Client: What is the target, and where does the binder sit?

Consultant: It is an archaeal GAF domain-containing protein, possibly just one domain of it. The binder, a nanobody, covers a largely hydrophobic patch on helices from both ends of the target chain. All structures and outcomes here are computed, not measured.

Client: These are the sequences, numbered sequentially rather than by an antibody scheme.

Target: MDLKEFARSQMQAACQYLKEKNPKYDWVGFYVLEHGKLKLEAFVGEKTDHVEINLGDGLCSLAVLKNDIVNEYDVKSNPKYLACFPSTQSEIVVPVRYQGEPIGEIDIDSDKKAAFSKEDEAMLSSIADLMAPLVHEFFVK

Starting binder: QVQLVESGGGLVQAGGSLRLSCAASGSISSASFAGWYRQAPGKQRELVAAIAIFVSIEYADSVKGRFTLSRDNAKNTVYLQMNSLKPEDTAVYYCNVIKRREYWGQGTQVTVSS

Here is the predicted structure of the unmutated complex.
């Protein structure tokens, strides 16, 4: 059993769980930070060309650089938004942190403006915290 | 800090059964991973059975249908029920738990004789 593939299967299952439990989550992805790039390792929803993102591009990069949640109510009004899908109206990016350092992120797009509440932030942060040690030990390390 | 202590290993004839226990000194209900590895002499350590947050229990193909992983959160213990044991199952079995960091037990020897 390949440990890296096991960790990827956990990232994929997390994306599936989030999308199934939250109909407003139109796309859910899990990126891992590797050598200064965010690599898409799991997702649920429409395929995207943004499978590798350089630091400096988009809201995903901003969340890593800030080491904090980016919750954008209206992506169309944000000049830093890197458009993945024309239908997207809001986006939340939650860093996955191991011992305080970002190692990846959970990225969610919604076709509704202001889709992500404080309750969404808290729940997503809890999932990110639970996933981080597994991702670190089996995928990143 | 979490300490892990394996028990239940030993010598058993082929076709027999053993139940391994991994007792943790702290709560495992919040663990992102709990599993059993084994290492036979001259071989690499391999993952045998695992449970994590979002995927149900997974088994190595060589043990599917024979081994059963379970967890008792009240006792902070992970179990590996090993049935229909084969000489090829002879190895040191290690418990591994990932919580805030990775923890390993010291291992328990399983020897399956013909």
């Amino acid at each position: 059993m390949d440990l890296k593939e096991f960790a990827r299967s956990q990232m994929q299952a997390a994306c599936q769980y989030l999308k199934e439990k939250n109909p407003k989550y139109d796309w859910v992805g899990f990126y891992v930070l590797e050598h200064g790039k965010l690599k898409l390792e799991a997702f649920v929803g429409e395929k995207t060309d943004h499978v590798e993102i350089n630091l400096g591009d988009g809201l995903c990069s901003l969340a890593v650089l800030k080491n904090d949640i980016v919750n954008e109510y209206d992506v169309k009004s944000n000049p830093k938004y890197l458009a993945c899908f024309p239908s997207t109206q809001s986006e939340i990016v939650v860093p996955v942190r191991y011992q305080g350092e970002p190692i990846g992120e959970i990225d969610i797009d919604s076709d509704k403006k202001a889709a992500f509440s404080k309750e969404d932030e808290a729940m997503l942060s809890s999932i990110a915290d639970l996933m981080a040690p597994l991702v670190h030990e089996f995928f990143v390390k | 800090q979490v300490q892990l202590v394996e028990s239940g290993g030993g010598l058993v004839q082929a076709g027999g059964s053993l139940r391994l226990s991994c007792a943790a000194s702290g709560s495992i209900s919040s663990a992102s991973f709990a599993g059993w590895y084994r290492q036979a002499p001259g071989k690499q350590r391999e993952l045998v059975a695992a449970i994590a947050i979002f995927v149900s229990i997974e088994y190595a193909d060589s043990v599917k249908g024979r081994f059963t992983l379970s967890r008792d959160n009240a006792k902070n213990t992970v179990y590996l029920q090993m049935n229909s044991l084969k000489p090829e199952d002879t190895a040191v079995y290690y418990c591994n738990v990932i919580k805030r960091r990775e923890y390993w037990g010291q291992g328990t020897q399983v020897t399956v004789s013909s």

I only have budget for variants that improve binding. Does A52G with E58K qualify?

Consultant: In the binder's CDR2, A52 rests on target F6 and Q10, and E58 on target M1 and F6. The mutant qualifies: predicted binding goes up, and it becomes the parent. K58 keeps those partners, while G52 barely reaches its own. Binder I53 gains a backbone hydrogen bond to Q10 and contact with target M131. Glycine may let the loop settle closer, though either substitution could be responsible.

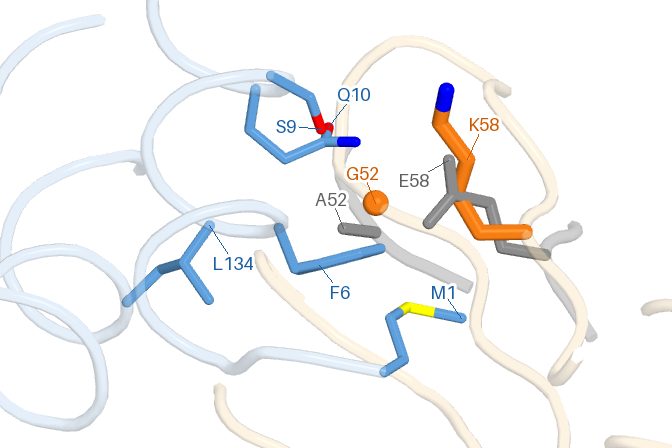
A52G and E58K near target M1, F6 and Q10, with old side chains gray, new ones orange and target residues blue. Dashes in these pictures mark polar contacts in a single prediction; some don't hold up in repeat predictions, and the text doesn't count them.

Client: Does A34L strengthen binding?

Consultant: A34, in CDR1, has no steady target contact. Yes, predicted binding strengthens, and A34L is carried forward. L34 makes no steady contact either, but binder S32 now hydrogen-bonds to the backbone of target L130. Leucine may help position the loop from within.

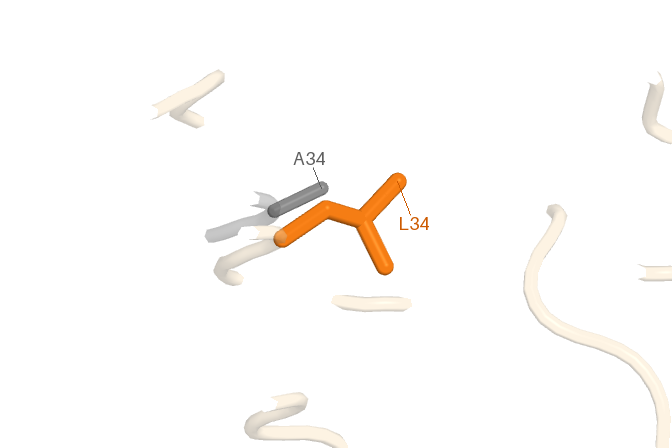
A34L, with no target residue close enough to draw.

Client: How does S32K with F33R affect recognition?

Consultant: S32 makes that hydrogen bond, and its CDR1 neighbour F33 lies against target F6, L134 and F138. Predicted recognition suffers badly, and no reliable bound arrangement emerges. Two positive charges probably suit this hydrophobic patch poorly.

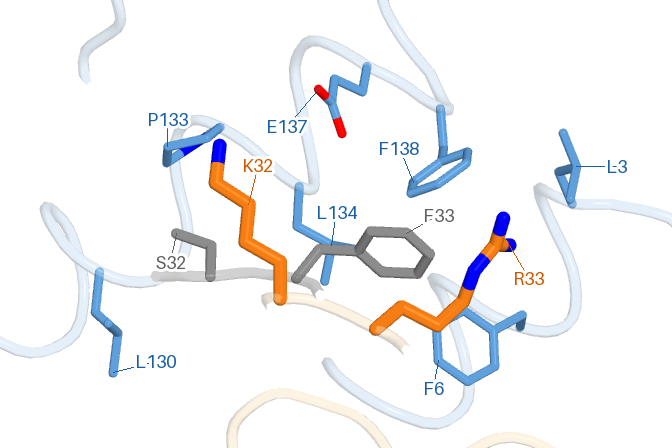
S32K and F33R near target F6, L130, L134 and F138.

Client: Verdict on V55A with I57T?

Consultant: Neither CDR2 residue touches the target steadily in the parent. The pair is predicted to be beneficial, and both stay. A55 grazes target Q10 and A13, while T57 still has no steady partner. Less bulk may ease the loop's fit, but the contacts say little.

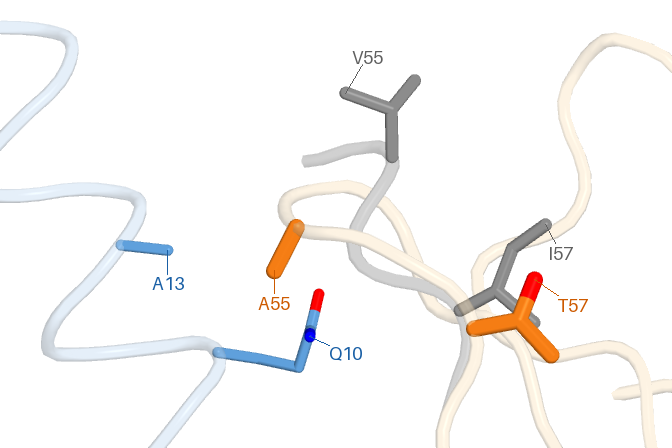
V55A and I57T near target Q10 and A13.

Client: Is S32N with E102S worth my budget?

Consultant: S32 bonds to L130, and E102 in CDR3 sits against target E137, another negative charge. No, predicted binding goes down. N32 keeps the bond, S102 only brushes E137, and binder L47 gains a backbone hydrogen bond with M1. Removing the like charge evidently does not carry the pair.

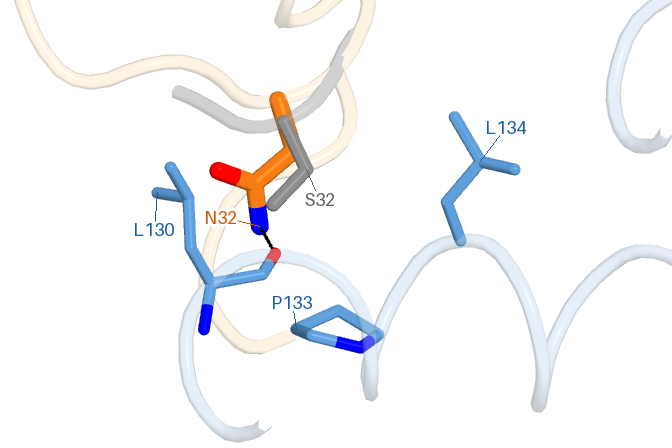
S32N near target L130, P133 and L134.

Client: Does S32N with A55V strengthen binding?

Consultant: S32 holds L130's backbone, and A55 lightly touches Q10 and A13. No, predicted binding gets much weaker. N32 again keeps the bond, and V55 presses on Q10. I suspect asparagine, which both of these mutants share.

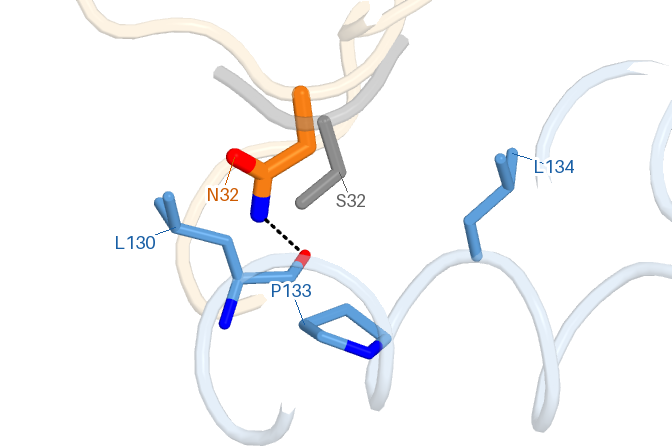
S32N beside target L130, P133 and L134.

Client: Could you help me understand K58Y's effect on recognition?

Consultant: K58 lies against M1 and F6. Modelled recognition suffers greatly. Y58 touches the same residues, but S32's hydrogen bond and L47's contact with M1 disappear. A rigid ring may displace the binder where flexible lysine fits.

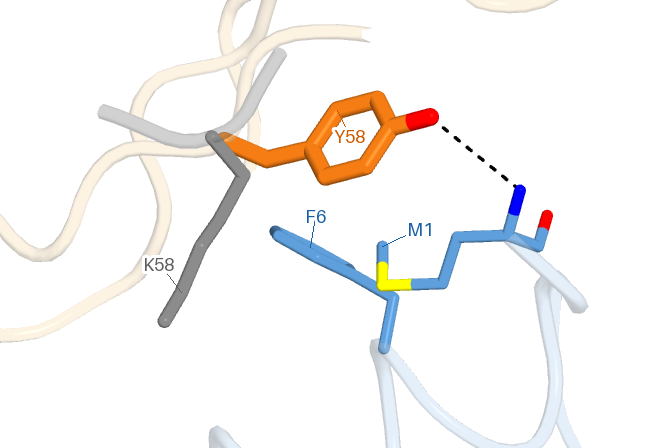
K58Y near target M1 and F6.

Client: Verdict on R100T with E102S?

Consultant: In CDR3, R100 grazes target Y98 and P133, and E102 meets E137. The prediction is neutral, so the parent stands. T100 makes a backbone hydrogen bond to Y98, S102 barely reaches E137, and S32's bond is lost. These changes may offset one another.

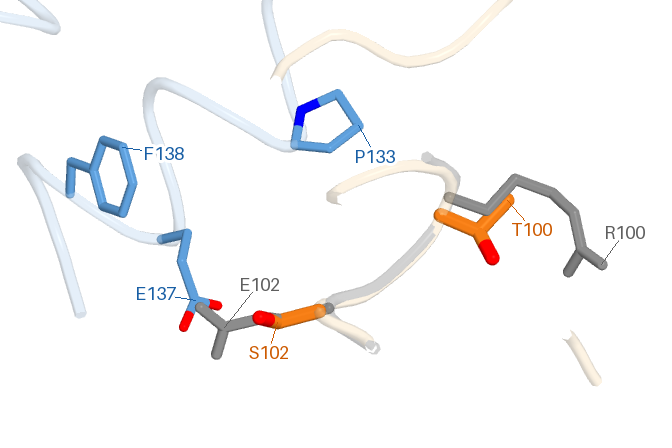
R100T and E102S near target P133, E137 and F138.

Client: Does S32N with R100T qualify for the budget?

Consultant: S32 bonds to L130, while R100 skims Y98 and P133. It doesn't; predicted binding falls sharply. The binder has no dependable placement, so there are no contacts to interpret, but asparagine is again the common factor.

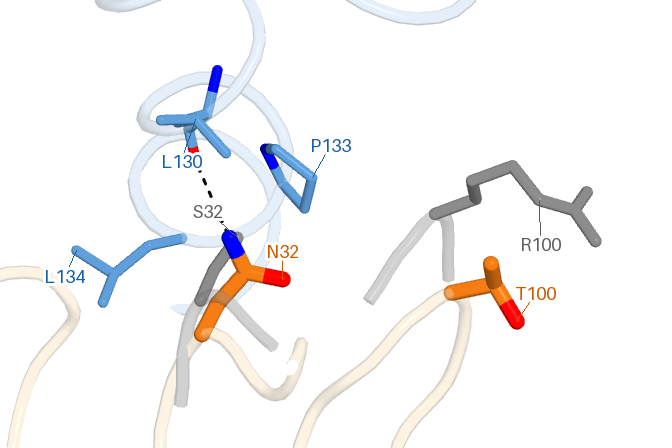
S32N and R100T near target L130, P133 and L134.

Client: Does F54A with R100T strengthen binding?

Consultant: F54, in CDR2, nestles against target A13, A14, Y17 and M131, and its backbone bonds to Q10. R100 is peripheral. No, predicted binding weakens. A54 keeps the backbone bond but loses the ring's packing, T100 remains peripheral, and S32's bond goes. The emptied hydrophobic site is the likely cost.

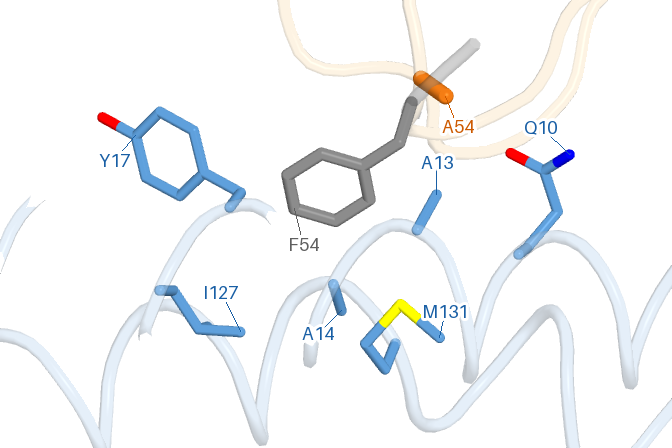
F54A near target Q10, A13, A14, Y17 and M131.

Client: What does G52S with I98L do to recognition?

Consultant: G52 just reaches F6 and Q10, and I98 in CDR3 contacts target P133, E137 and F138. Predicted recognition suffers severely. L98 keeps those partners. S52 packs against F6 and Q10 and hydrogen-bonds to Q10, but I53 and F54 lose their backbone bonds to it, and E102 leaves E137. Serine may crowd the loop away, though leucine could contribute.

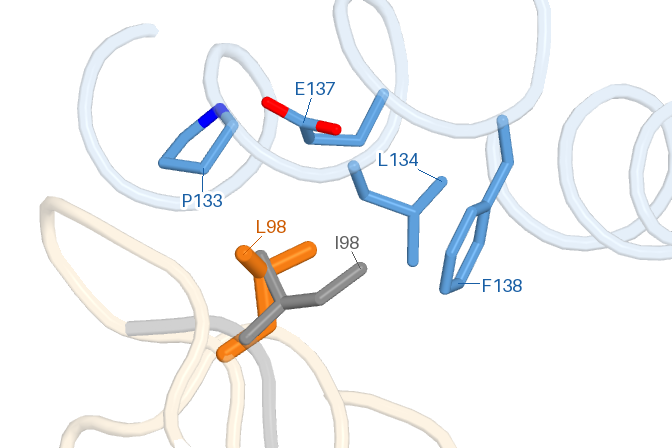
I98L near target P133, L134, E137 and F138.

Client: Verdict on S32N alone?

Consultant: Serine supplies the bond to L130. The substitution is predicted to be strongly detrimental. N32 preserves that bond and L47 gains one with M1, but F54 loses its hold on Q10 and M131, and E102 leaves E137. Asparagine alone is enough to do harm, perhaps because its larger side chain unsettles the neighbouring loop.

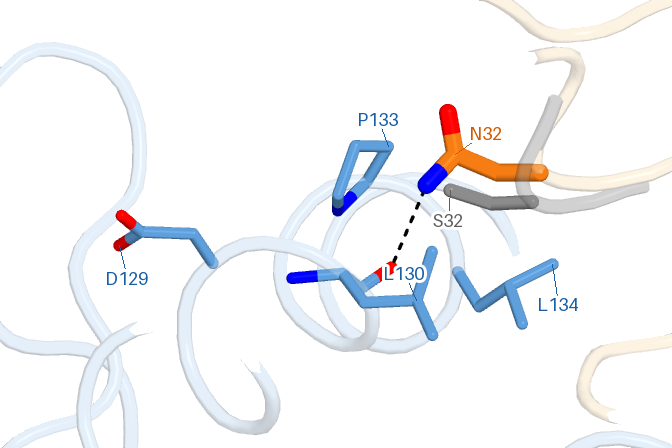
S32N near target D129, L130, P133 and L134.

Client: Does E102S alone earn a place in the budget?

Consultant: E102 sits against the like-charged E137. It doesn't; predicted binding is flat. S102 still touches E137, so the repulsion apparently costs little, perhaps because water screens it.

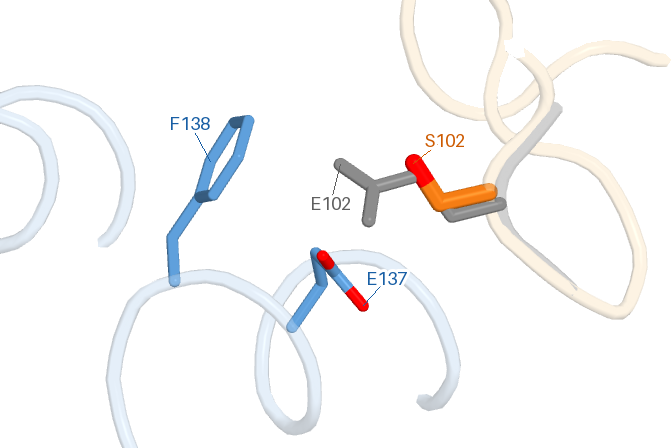
E102S near target E137 and F138.

Client: Does S56G with R100T strengthen binding?

Consultant: S56, in CDR2, has no steady target contact, and R100 grazes Y98 and P133. Yes, predicted binding strengthens, and this becomes the parent. G56 and T100 have essentially the same contacts as before, which leaves the gain unexplained. Glycine might relax the CDR2 turn, but neither substitution is isolated.

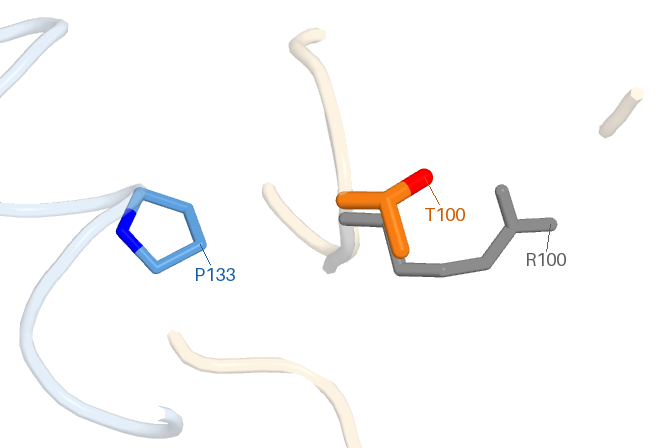
R100T near target P133.

Client: How does recognition respond to S32R with I98V?

Consultant: S32 bonds to L130, and I98 now spans P133, L134, E137 and F138. Predicted recognition suffers. R32 keeps the bond and leans on L130 and P133, while V98 retains only P133. Binder T100 and E102 gain backbone bonds to Y98 and E137, but L47 loses target L3. The shorter valine plausibly leaves too much surface uncovered, and arginine may also fit poorly.

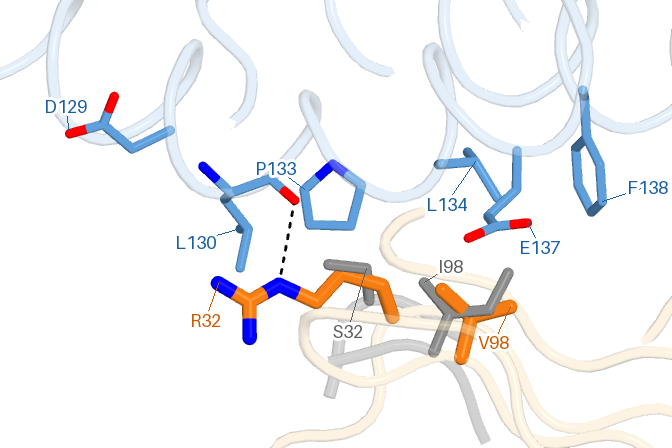
S32R and I98V near target L130, P133, L134 and F138.

Client: Verdict on S32Y with Y59G?

Consultant: S32 has its L130 bond, and Y59 in CDR2 brushes M1. The pair is predicted to be very detrimental. G59 loses steady contact. Y32 keeps the bond and packs against F6, L130 and L134, but the binder shifts: I98 reaches F6, F33 loses L134 and F138, and binder Y37 loses L3. Tyrosine seems to compete for F33's space.

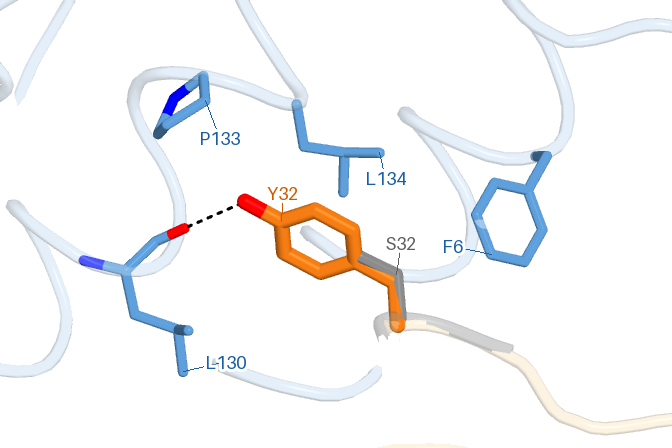
S32Y near target F6, L130 and L134, with the old binder laid onto the new pose.

Client: Should my budget cover S30Y with F33H?

Consultant: S30, in CDR1, skims L130, and F33 contacts F6, L134 and F138. No, predicted binding drops steeply. Y30 finds no steady partner, and H33 keeps only F6. Other contacts rearrange, with Y37 reaching F138 and S32 losing its bond. Histidine is probably too polar for this spot.

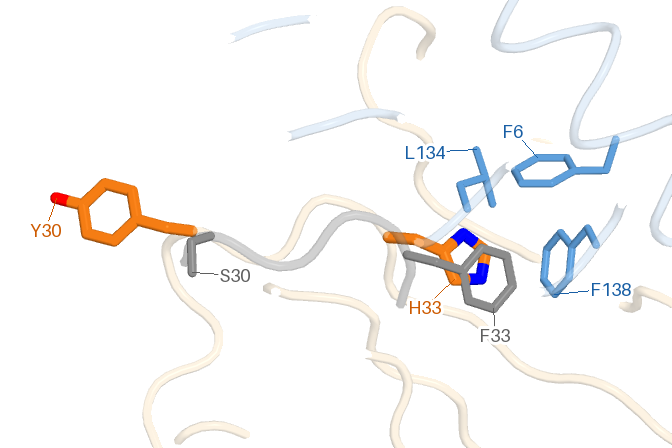
S30Y and F33H near target F6, L134 and F138.

Client: Does F33L with T100P strengthen binding?

Consultant: F33 has those same three partners, and T100 lightly touches Y98 and P133. No, predicted binding gets far weaker. L33 keeps all three, P100 rests on P133, and F54 gains target I127, so the contacts don't explain it. Leucine may fill the space less well than an aromatic ring, or proline may strain CDR3.

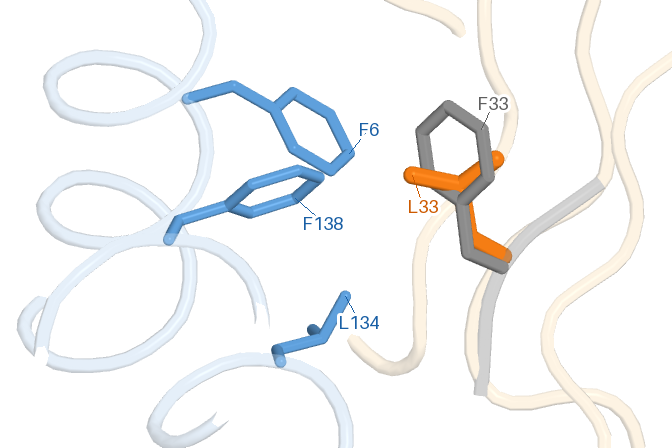
F33L near target F6, L134 and F138.

Client: Which design is best overall?

Consultant: The parent carrying A34L, A52G, V55A, S56G, I57T, E58K and R100T. It is predicted to bind far better than the start, with a confidently modelled interface.

Final binder: QVQLVESGGGLVQAGGSLRLSCAASGSISSASFLGWYRQAPGKQRELVAAIGIFAGTKYADSVKGRFTLSRDNAKNTVYLQMNSLKPEDTAVYYCNVIKTREYWGQGTQVTVSS

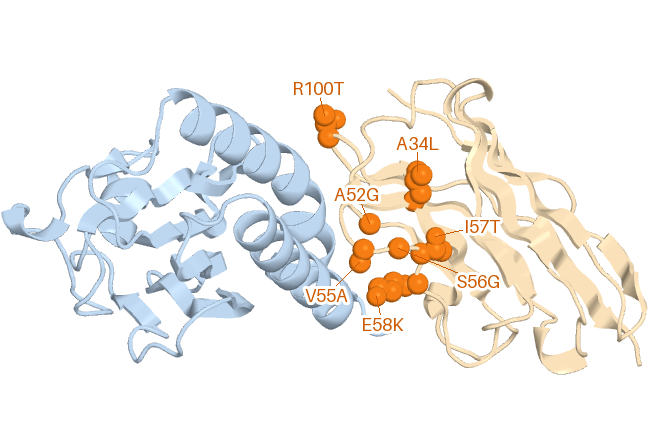
The final complex, with the target pale blue, the binder pale orange and side chains that differ from the start as orange spheres.

Client: What does this target want from a binder?

Consultant: The predictions favor hydrophobic coverage of its helices: aromatic F33 against target F6, L134 and F138, aromatic F54 against A13, A14, Y17 and M131, and I98 along P133 to F138. Replacements at those positions all come paired with other substitutions, so their individual roles are inferred. Binder Y37 and L47 cover target L3, A50 covers F6, and I53 covers L130 and M131.

Around that core, they favor small residues at binder positions 52, 55 and 56, with the backbones of I53 and F54 bonded to target Q10. They also favor leucine at 34, small polar serine at 32 and flexible lysine at 58. Avoid bulk at 32, tyrosine at 58, and polar or smaller replacements for the core residues. Removing the charge at 102 brings no predicted gain, and an extra hydrogen bond seems of little value if the surrounding packing suffers.